# Reading an antibody interface on a VRR-NUC protein

The target, a VRR-NUC domain-containing protein from Sphingomonadaceae: MTPLFHIDPPSVADAGDELSIQVGIRKALKARAPTVAFVAVPNGAQRTAWASIKAKQEGLASGFPDAIVLWSGGYAFPEIKNRTGTLSEQQHVWLNYLTKGDHPCGVFRSVATCLRWLAGLGAPIDLEGLA

The starting antibody Fv: VH: EVKLHQSGAELVNPGASVKISCKAPGYGSSATYIEWVKQRPGHGLEWIGEILPALGTTNYNEKFKDKATFTADTSSNTAYMQLSSLTSDDSAVYYCAKAAFLYWGQGTTVTVSS VL: DIELTQSPSSMYASLGERVTITCKASQDISNYLNWFQQKPGKSPKTLIYHTTELNDGVPSRFSGSGSGQDYSLIISSLEFEDMGIYYCLQNYSSVYTFGGGTKLELK

Folding the sequences together gives this model.
């Protein structure tokens, strides 16, 4: 699928599962970008039927990107996948919605591509030594 | 509404080079691919290639790999295509587009004089 | 490269007529097909992306359908402003290709 947004090819993917890649991004930002905030979005938490109804009533939307990244004068919405990970229909709908609204988003399979992409958007990230 | 703005028409000599700019205003423009397309008079559309400005990633149609070079300046939200060693076959209208061709520039006419 | 064959290459149609333009790919392109309209002297305008998705601001008389190798653009009731050239594009492979175009003229 050629989406409206960027998707990393499997060839650039880091080893490990999606969570390990997300943790890697957070750690790399902490080391390289002290003024950049990484805010994880809790989209995949297990819920009882009651908790699921309440989350929907409070406006939690299934498939929203995994993180919100914020810095002075900028923001972005990266979705994180491992090498074999695919987008759900809801994730695809959200990423198209964000892209049409001119809100930076994309799908990343590695620490390096995510950080380089954020830096290209103006995030103050030290890229020295980054793969 | 996102609007792409391209540089003006060019009249150039054979063998010269030309550099076409494509300004894609909006905060998120560097986050998506900028596509480049050629249209000869009375002919259809040809995809030249693309650049993802935030990463600097380029993909070229093999037909144009020795003709076109893509660059971008993310601070100004401007993508560039340089066409080299121009011949009469390069006389065309050139378009930029973004976000899987959802938004198009107005076109830049390049005329290679004889 | 994936070849896209549009049919017809040109046609005449009357106001209010249902118009169908086809695009046949040389291989399965998994619905990675866009439709564009180009009026004389203007840049292309995207009508439909991903086979069926209507772009913002495009009238609802336009629709797309298809799968595999066979795709169609449909205008349910032709309007005067629909005159122009229609192109399909596949963005499935690493090299994007356009169809040869279909010129639509009013009778």
């Amino acid at each position: 699928m050629t989406p409206l947004f960027h998707i990393d090819p499997p060839s650039v993917a880091d080893a490990g599962d999606e969570l390990s890649i997300q943790v890697g991004i957070r750690k790399a930002l902490k080391a390289r970008a002290p003024t950049v905030a990484f805010v994880a979005v809790p989209n995949g938490a297990q819920r009882t039927a009651w908790a699921s109804i309440k989350a929907k009533q409070e406006g939690l939307a299934s498939g929203f990107p995994d993180a919100i990244v914020l810095w002075s004068g900028g923001y972005a919405f990266p979705e994180i996948k491992n090498r074999t990970g695919t987008l759900s229909e809801q994730q695809h709908v959200w990423l198209n919605y964000l892209t049409k609204g001119d809100h930076p988003c994309g799908v990343f399979r590695s620490v390096a591509t995510c950080l380089r992409w954020l830096a290209g958007l103006g995030a103050p990230i030290d890229l020295e030594g980054l793969a | 509404e996102v609007k792409l703005h391209q540089s003006g028409a060019e009249l150039v000599n054979p063998g010269a080079s030309v550099k076409i700019s494509c300004k894609a205003p909006g905060y998120g423009s560097s986050a998506t691919y900028i596509e480049w397309v050629k249209q000869r008079p009375g002919h259809g559309l040809e995809w030249i290639g693309e650049i993802l400005p935030a990463l600097g990633t380029t993909n070229y149609n093999e037909k144009f790999k020795d003709k076109a070079t893509f660059t971008a300046d993310t601070s100004s939200n401007t993508a560039y295509m340089q066409l080299s060693s121009l011949t009469s076959d390069d006389s065309a209208v050139y378009y930029c587009a973004k976000a899987a061709f959802l938004y198009w520039g107005q076109g830049t006419t390049v005329t290679v004089s004889s | 490269d994936i070849e896209l064959t549009q049919s017809p290459s040109s046609m005449y149609a009357s106001l209010g007529e249902r118009v169908t333009i086809t695009c046949k790919a040389s291989q399965d392109i998994s619905n990675y097909l866009n439709w564009f309209q180009q009026k004389p002297g203007k840049s292309p305008k995207t009508l439909i992306y991903h086979t069926t998705e209507l772009n913002d601001g495009v009238p609802s008389r336009f629709s797309g359908s298809g799968s595999g190798q066979d795709y169609s653009l449909i205008i349910s009731s032709l309007e005067f402003e629909d005159m122009g050239i229609y192109y399909c594009l596949q963005n499935y492979s690493s090299v994007y290709t356009f169809g040869g175009g279909t010129k639509l003229e009013l009778k």

The site joined the target's N-terminal loop (M1 to H6), a strand (G74, Y75), the stretch from T99 to P104, and a helix (T113 to L121). The heavy chain reached all of these, while the light chain met the N-terminus and target K100. Numbering runs sequentially along each chain.

Nothing here was made or assayed; all structures and binding effects were computed.

## 1. Heavy T57Y

Heavy T57, in CDR-H2, had no steady contact with the target. Predicted affinity fell with tyrosine there. The mutant could not be placed reliably, so the cause remained unclear.

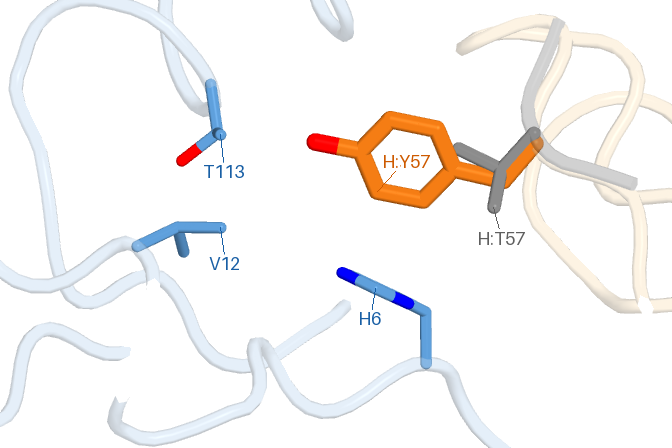
Heavy T57Y near target H6, V12 and T113, with the old side chain gray, the new one orange and target residues blue. Here and below, any dashes link polar atoms that lie close in one sampled model; the text goes by what most predictions agree on, which may be fewer bonds.

## 2. Heavy G26H, Y27L and S30M

In CDR-H1, heavy G26 grazed target D102 and heavy S30 grazed target L121. Heavy Y27 packed against target G74, Y75 and P104 and hydrogen-bonded to the Y75 backbone and D102.

The calculation disfavored the trio, and the binding geometry was uncertain. Leucine lacks tyrosine's ring and hydroxyl, a plausible cost, though not one tested alone.

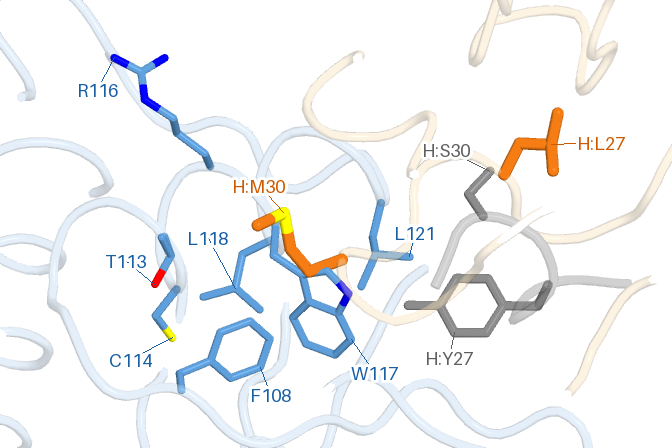
Heavy Y27L and S30M, overlaid on the earlier pose, near target W117, L118 and L121.

## 3. Heavy G26Y and A99L

Heavy G26 only brushed target D102, as heavy A99 in CDR-H3 did target L4 and T99. Predicted affinity rose sharply, making this mutant the running best.

Heavy Y26 packed on target D102 and heavy L99 on target T99, suggesting that larger side chains filled spare room. Target D102 swapped its salt bridge from heavy K98 to heavy K3, and the heavy A31 backbone gained a hydrogen bond to target W117. Neither mutation could be credited separately.

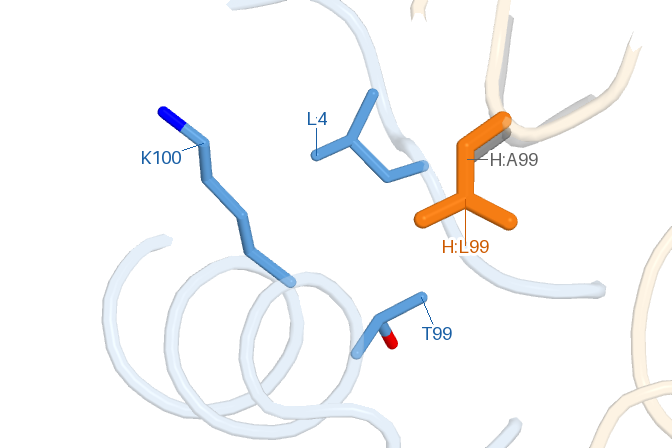
Heavy A99L beside target L4, T99 and K100.

## 4. Heavy G28Y and A31H, light H50M

Heavy G28 lay lightly against target P104 and L121, and heavy A31 packed on target P104 and W117. Light H50 packed on and hydrogen-bonded to target M1 and T2.

The combination was predicted to be very harmful and gave no dependable pose. Rings replacing small residues may have crowded CDR-H1.

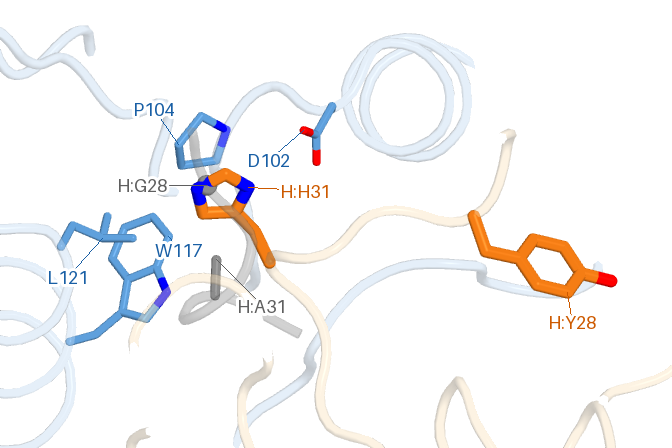
Heavy A31H and G28Y among target D102, P104, W117 and L121.

## 5. Heavy L52F and L55I, light N55S

Heavy L52 rested on target H6, and heavy L55 nestled among target H6, T113, R116 and W117. Light N55 skimmed target K100.

The calculation strongly disfavored this mutant and left its placement unresolved. Both heavy positions stayed hydrophobic, so shape may have mattered as well as greasiness.

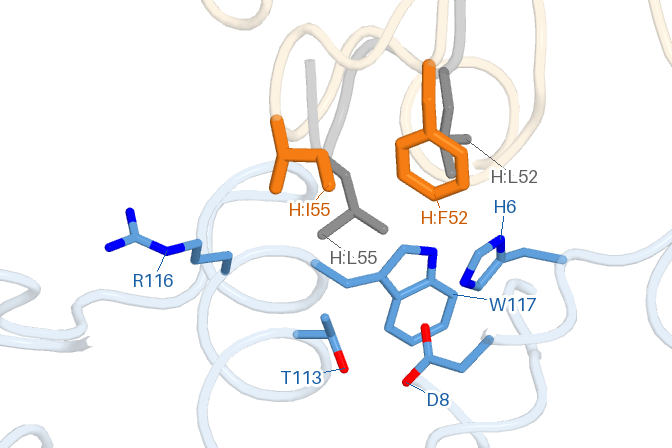
Heavy L55I and L52F, overlaid on the earlier pose, near target H6, T113, R116 and W117.

## 6. Heavy Y26L and S30A, light Y92K

Heavy Y26 packed on target D102, heavy S30 grazed target G120 and L121, and light Y92 had no lasting contact. Predicted affinity rose, and all three mutations entered the running best.

Heavy L26 kept the packing, so a ring seemed unnecessary. Heavy A30 and light K92 made little or no contact. The heavy K3 salt bridge went, but the backbones of heavy Y27 and G28 gained hydrogen bonds to target D102, perhaps seating the loop better.

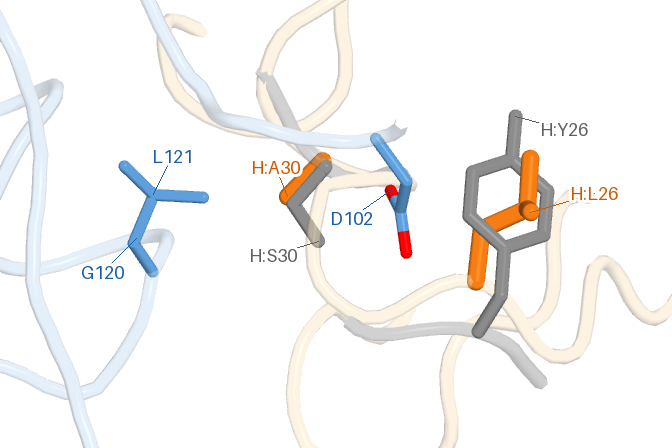
Heavy Y26L and S30A with target D102, G120 and L121.

## 7. Heavy G28Q and L99R, light D56A

The heavy G28 backbone hydrogen-bonded to target D102, heavy L99 now only brushed target L4 and T99, and light D56 formed a salt bridge with target K100. These mutations were predicted to be harmful.

Heavy Q28 packed on target D102 and P104, and heavy R99 on target L4. However, the salt bridge vanished, heavy L26 left target D102, and heavy Y27 lost contacts with target Y75 and D102. The losses apparently outweighed the new packing.

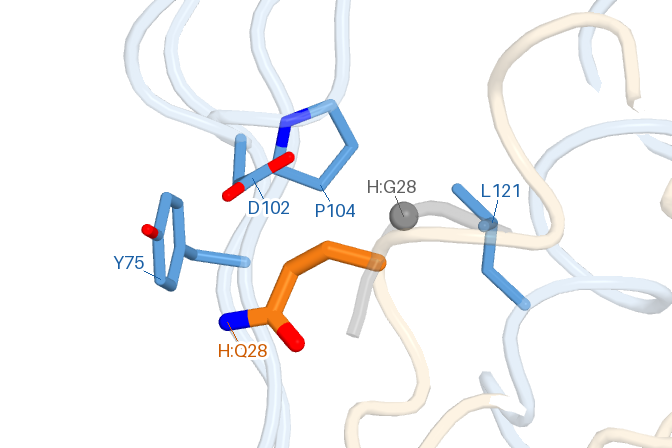
Heavy G28Q near target Y75, D102, P104 and L121.

## 8. Heavy L102F

Heavy L102, in CDR-H3, packed against target L4. With phenylalanine, predicted affinity fell steeply.

The ring packed on target K100 instead, and the backbones of heavy Y27, G28 and A31 lost their hydrogen bonds to the target. One bulkier residue seemed to have shifted the fit of another loop.

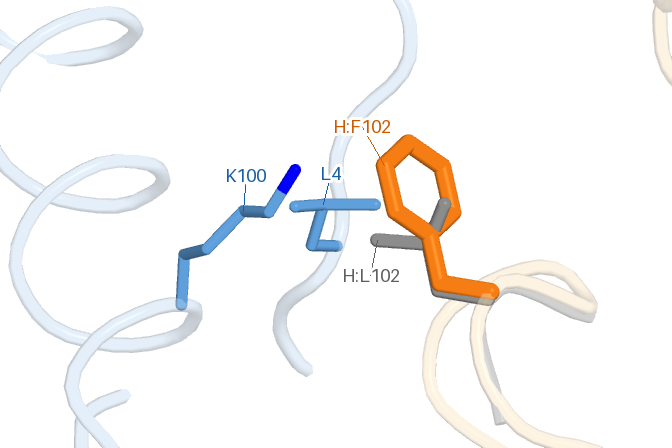
Heavy L102F with target L4 and K100.

## 9. Heavy L26G and A100S, light E53D

Heavy L26 leaned on target D102, heavy A100 skimmed target T2 and L4, and light E53 made no steady contact. The mutant was disfavored by the calculation.

Heavy G26 hardly reached target D102, heavy S100 added only a faint touch on target P3, and heavy A31 lost its hydrogen bond to target W117. Removing the leucine's packing was a likely contributor.

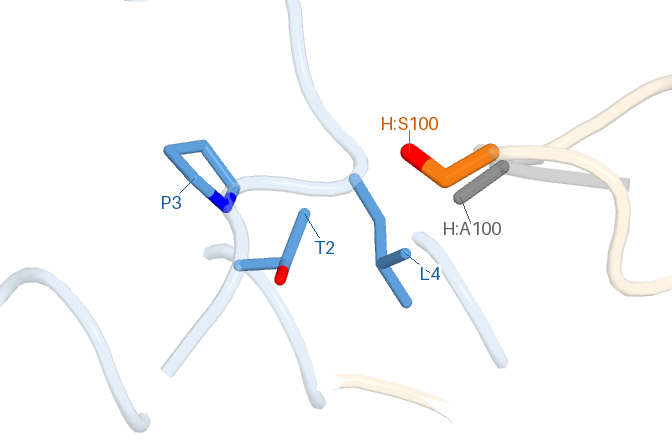
Heavy A100S beside target T2, P3 and L4.

## 10. Heavy L26G, A30T and T32S

While heavy L26 packed on target D102, heavy A30 merely grazed target G120, and heavy T32 grazed target L4 and T99. The set was predicted to be very harmful.

All three new residues made only faint contacts, although heavy G28 gained a backbone-to-backbone hydrogen bond with target D102. Glycine at heavy 26 was again a suspect, but the contacts did not explain the size of the drop.

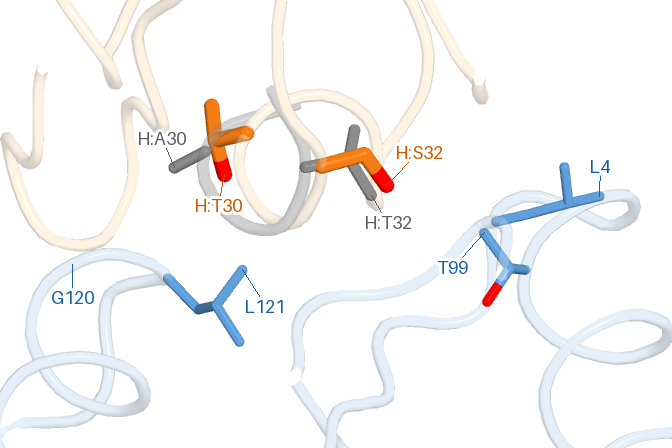
Heavy T32S and A30T with target L4, T99, G120 and L121.

## 11. Heavy G28K and A54M

Heavy G28 offered a backbone hydrogen bond to target D102, and heavy A54 sat against target W117 and G120. Predicted affinity fell a long way, and no trustworthy complex emerged. A helix face containing glycine allows close approach, which a long methionine could obstruct; the lysine may also have been too large.

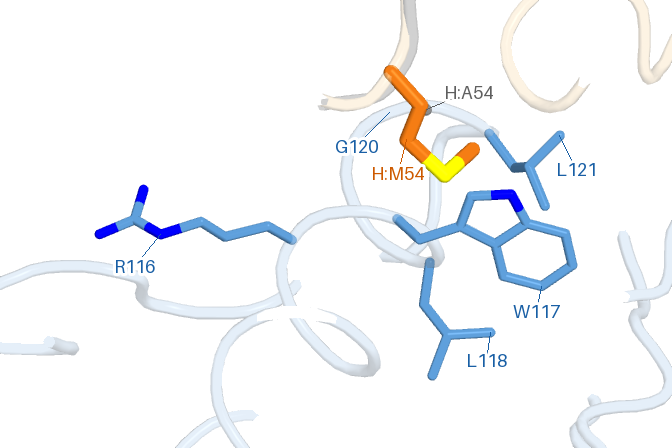
Heavy A54M, overlaid on the earlier pose, near target R116, W117, G120 and L121.

## 12. Heavy L26P, L55D and L99I

Heavy L26 covered target D102, heavy L55 contacted target H6, T113, R116 and W117, and heavy L99 brushed target L4 and T99. The calculation heavily disfavored replacing them and settled on no clear pose. Despite the nearby target R116, aspartate probably suited a leucine's packing site poorly, and proline may have strained CDR-H1.

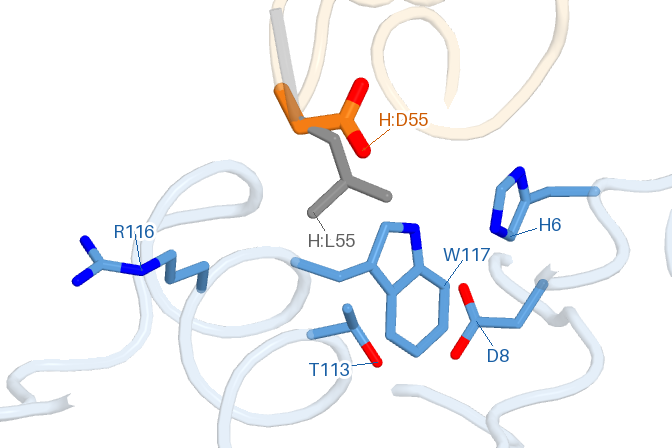
Heavy L55D among target H6, D8, T113, R116 and W117.

## 13. Light V95P

Light V95, in CDR-L3, had no steady target contact. Proline was predicted to be harmless but no improvement, and was not kept. It also stayed clear of the target, consistent with the unchanged result.

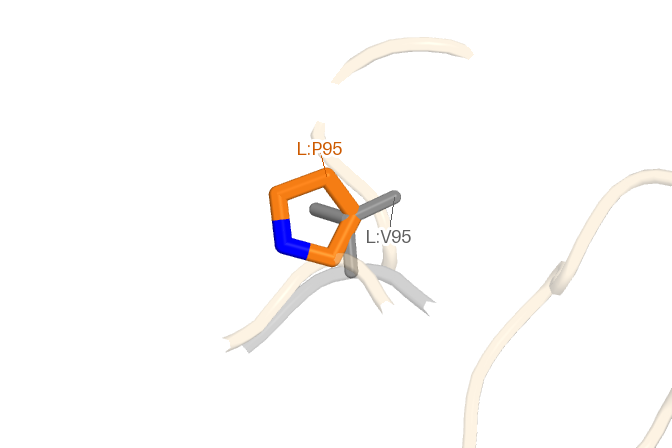
Light V95P, with no target residue close enough to draw.

## 14. Heavy G28P and L99R, light Y32W

Heavy G28 hydrogen-bonded to target D102, heavy L99 grazed target L4 and T99, and light Y32 packed on target T2. Predicted affinity fell sharply.

Heavy P28 met target P104, heavy R99 hydrogen-bonded to the target P3 backbone, and light W32 additionally reached target M1. Yet heavy L26 and Y27 lost the same contacts as in mutant 7, which shared L99R and also replaced G28. Proline, lacking a backbone NH, may have further weakened the hold on target D102.

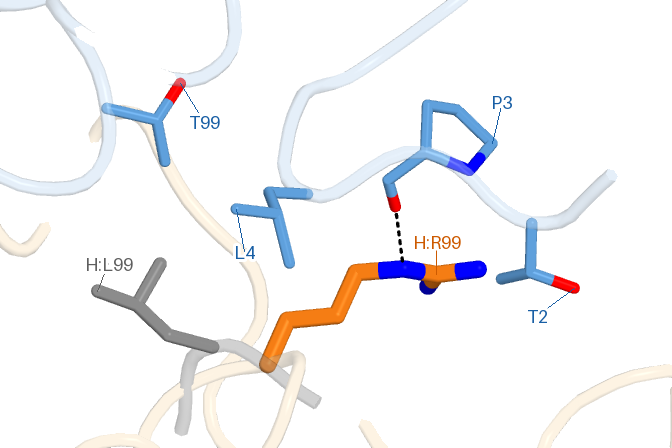
Heavy L99R near target T2, P3, L4 and T99.

## 15. Heavy L55T and Y103K

Heavy L55 spanned target H6 and the helix, while heavy Y103 lightly touched target K100. The pair was predicted to be strongly harmful, with no reliable geometry. Threonine may have underfilled the leucine's site, and the new lysine may have repelled target K100.

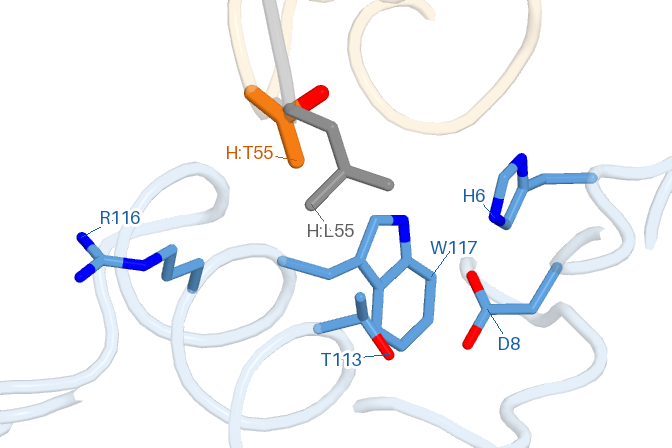
Heavy L55T among target H6, D8, T113, R116 and W117.

## 16. Heavy L99Y

Heavy L99 made only slight contact with target L4 and T99. The calculation disfavored tyrosine here, even though it packed on target T99 and hydrogen-bonded to target D102. Those added contacts did not explain the result; leucine may simply have fitted the loop better.

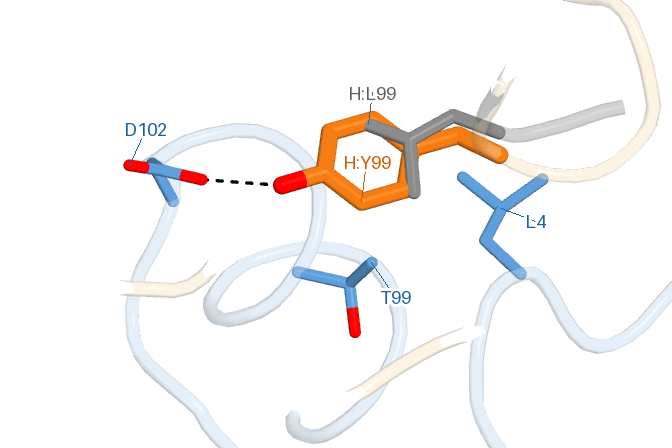
Heavy L99Y with target L4, T99 and D102.

## 17. Light H50N

Light H50, in CDR-L2, packed on target M1 and T2 and hydrogen-bonded to their backbones. Asparagine was predicted to be helpful and joined the running best.

Light N50 kept only the packing on target M1, while heavy L102 gained packing on target K100. Shedding hydrogen bonds to a probably flexible terminus may have cost little, and the smaller residue may have let the antibody settle.

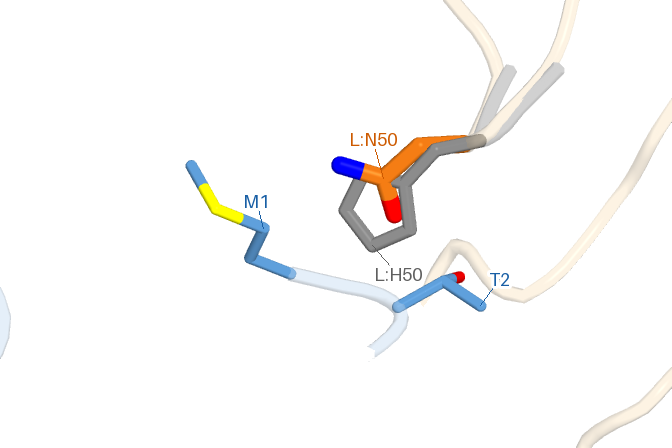
Light H50N beside target M1 and T2.

## What this target wants

Mutant 17 was the best overall, with predicted affinity far above the start and a confidently modelled interface. It carried heavy G26L, S30A and A99L and light H50N and Y92K.

Its sequence: VH: EVKLHQSGAELVNPGASVKISCKAPLYGSAATYIEWVKQRPGHGLEWIGEILPALGTTNYNEKFKDKATFTADTSSNTAYMQLSSLTSDDSAVYYCAKLAFLYWGQGTTVTVSS VL: DIELTQSPSSMYASLGERVTITCKASQDISNYLNWFQQKPGKSPKTLIYNTTELNDGVPSRFSGSGSGQDYSLIISSLEFEDMGIYYCLQNKSSVYTFGGGTKLELK

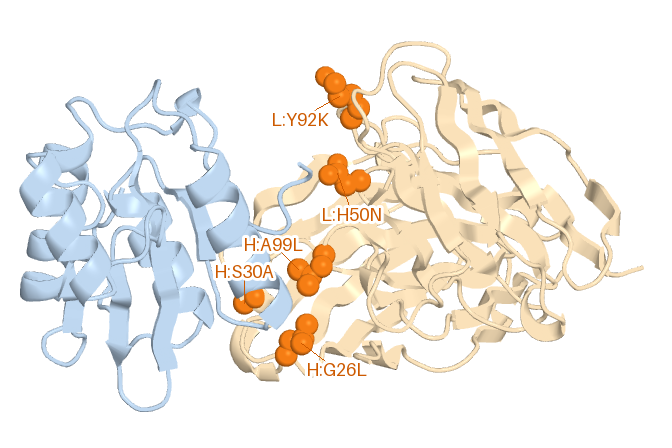
The final complex, with the target pale blue, the binder pale orange and side chains differing from the start as orange spheres.

The predictions favored a CDR-H1 fitted around target D102 and P104: leucine at heavy 26 for packing, tyrosine at heavy 27 reaching the strand, glycine at heavy 28 for a backbone hydrogen bond, and a small alanine at heavy 31 against target W117. In CDR-H2, they favored keeping heavy L52, A54 and L55 as compact nonpolar partners for target H6 and the helix. Most of these preferences were inferred from combined mutations.

Single mutations gave firmer evidence, favoring leucine over the aromatic tried at heavy 99 and at heavy 102, and asparagine over histidine at light 50. Light D56 supplied a complementary charge for target K100.

The calculations argued against replacing heavy G28 or L55, enlarging the small residues facing the helix, and adding contacts at the expense of the CDR-H1 hold on target D102.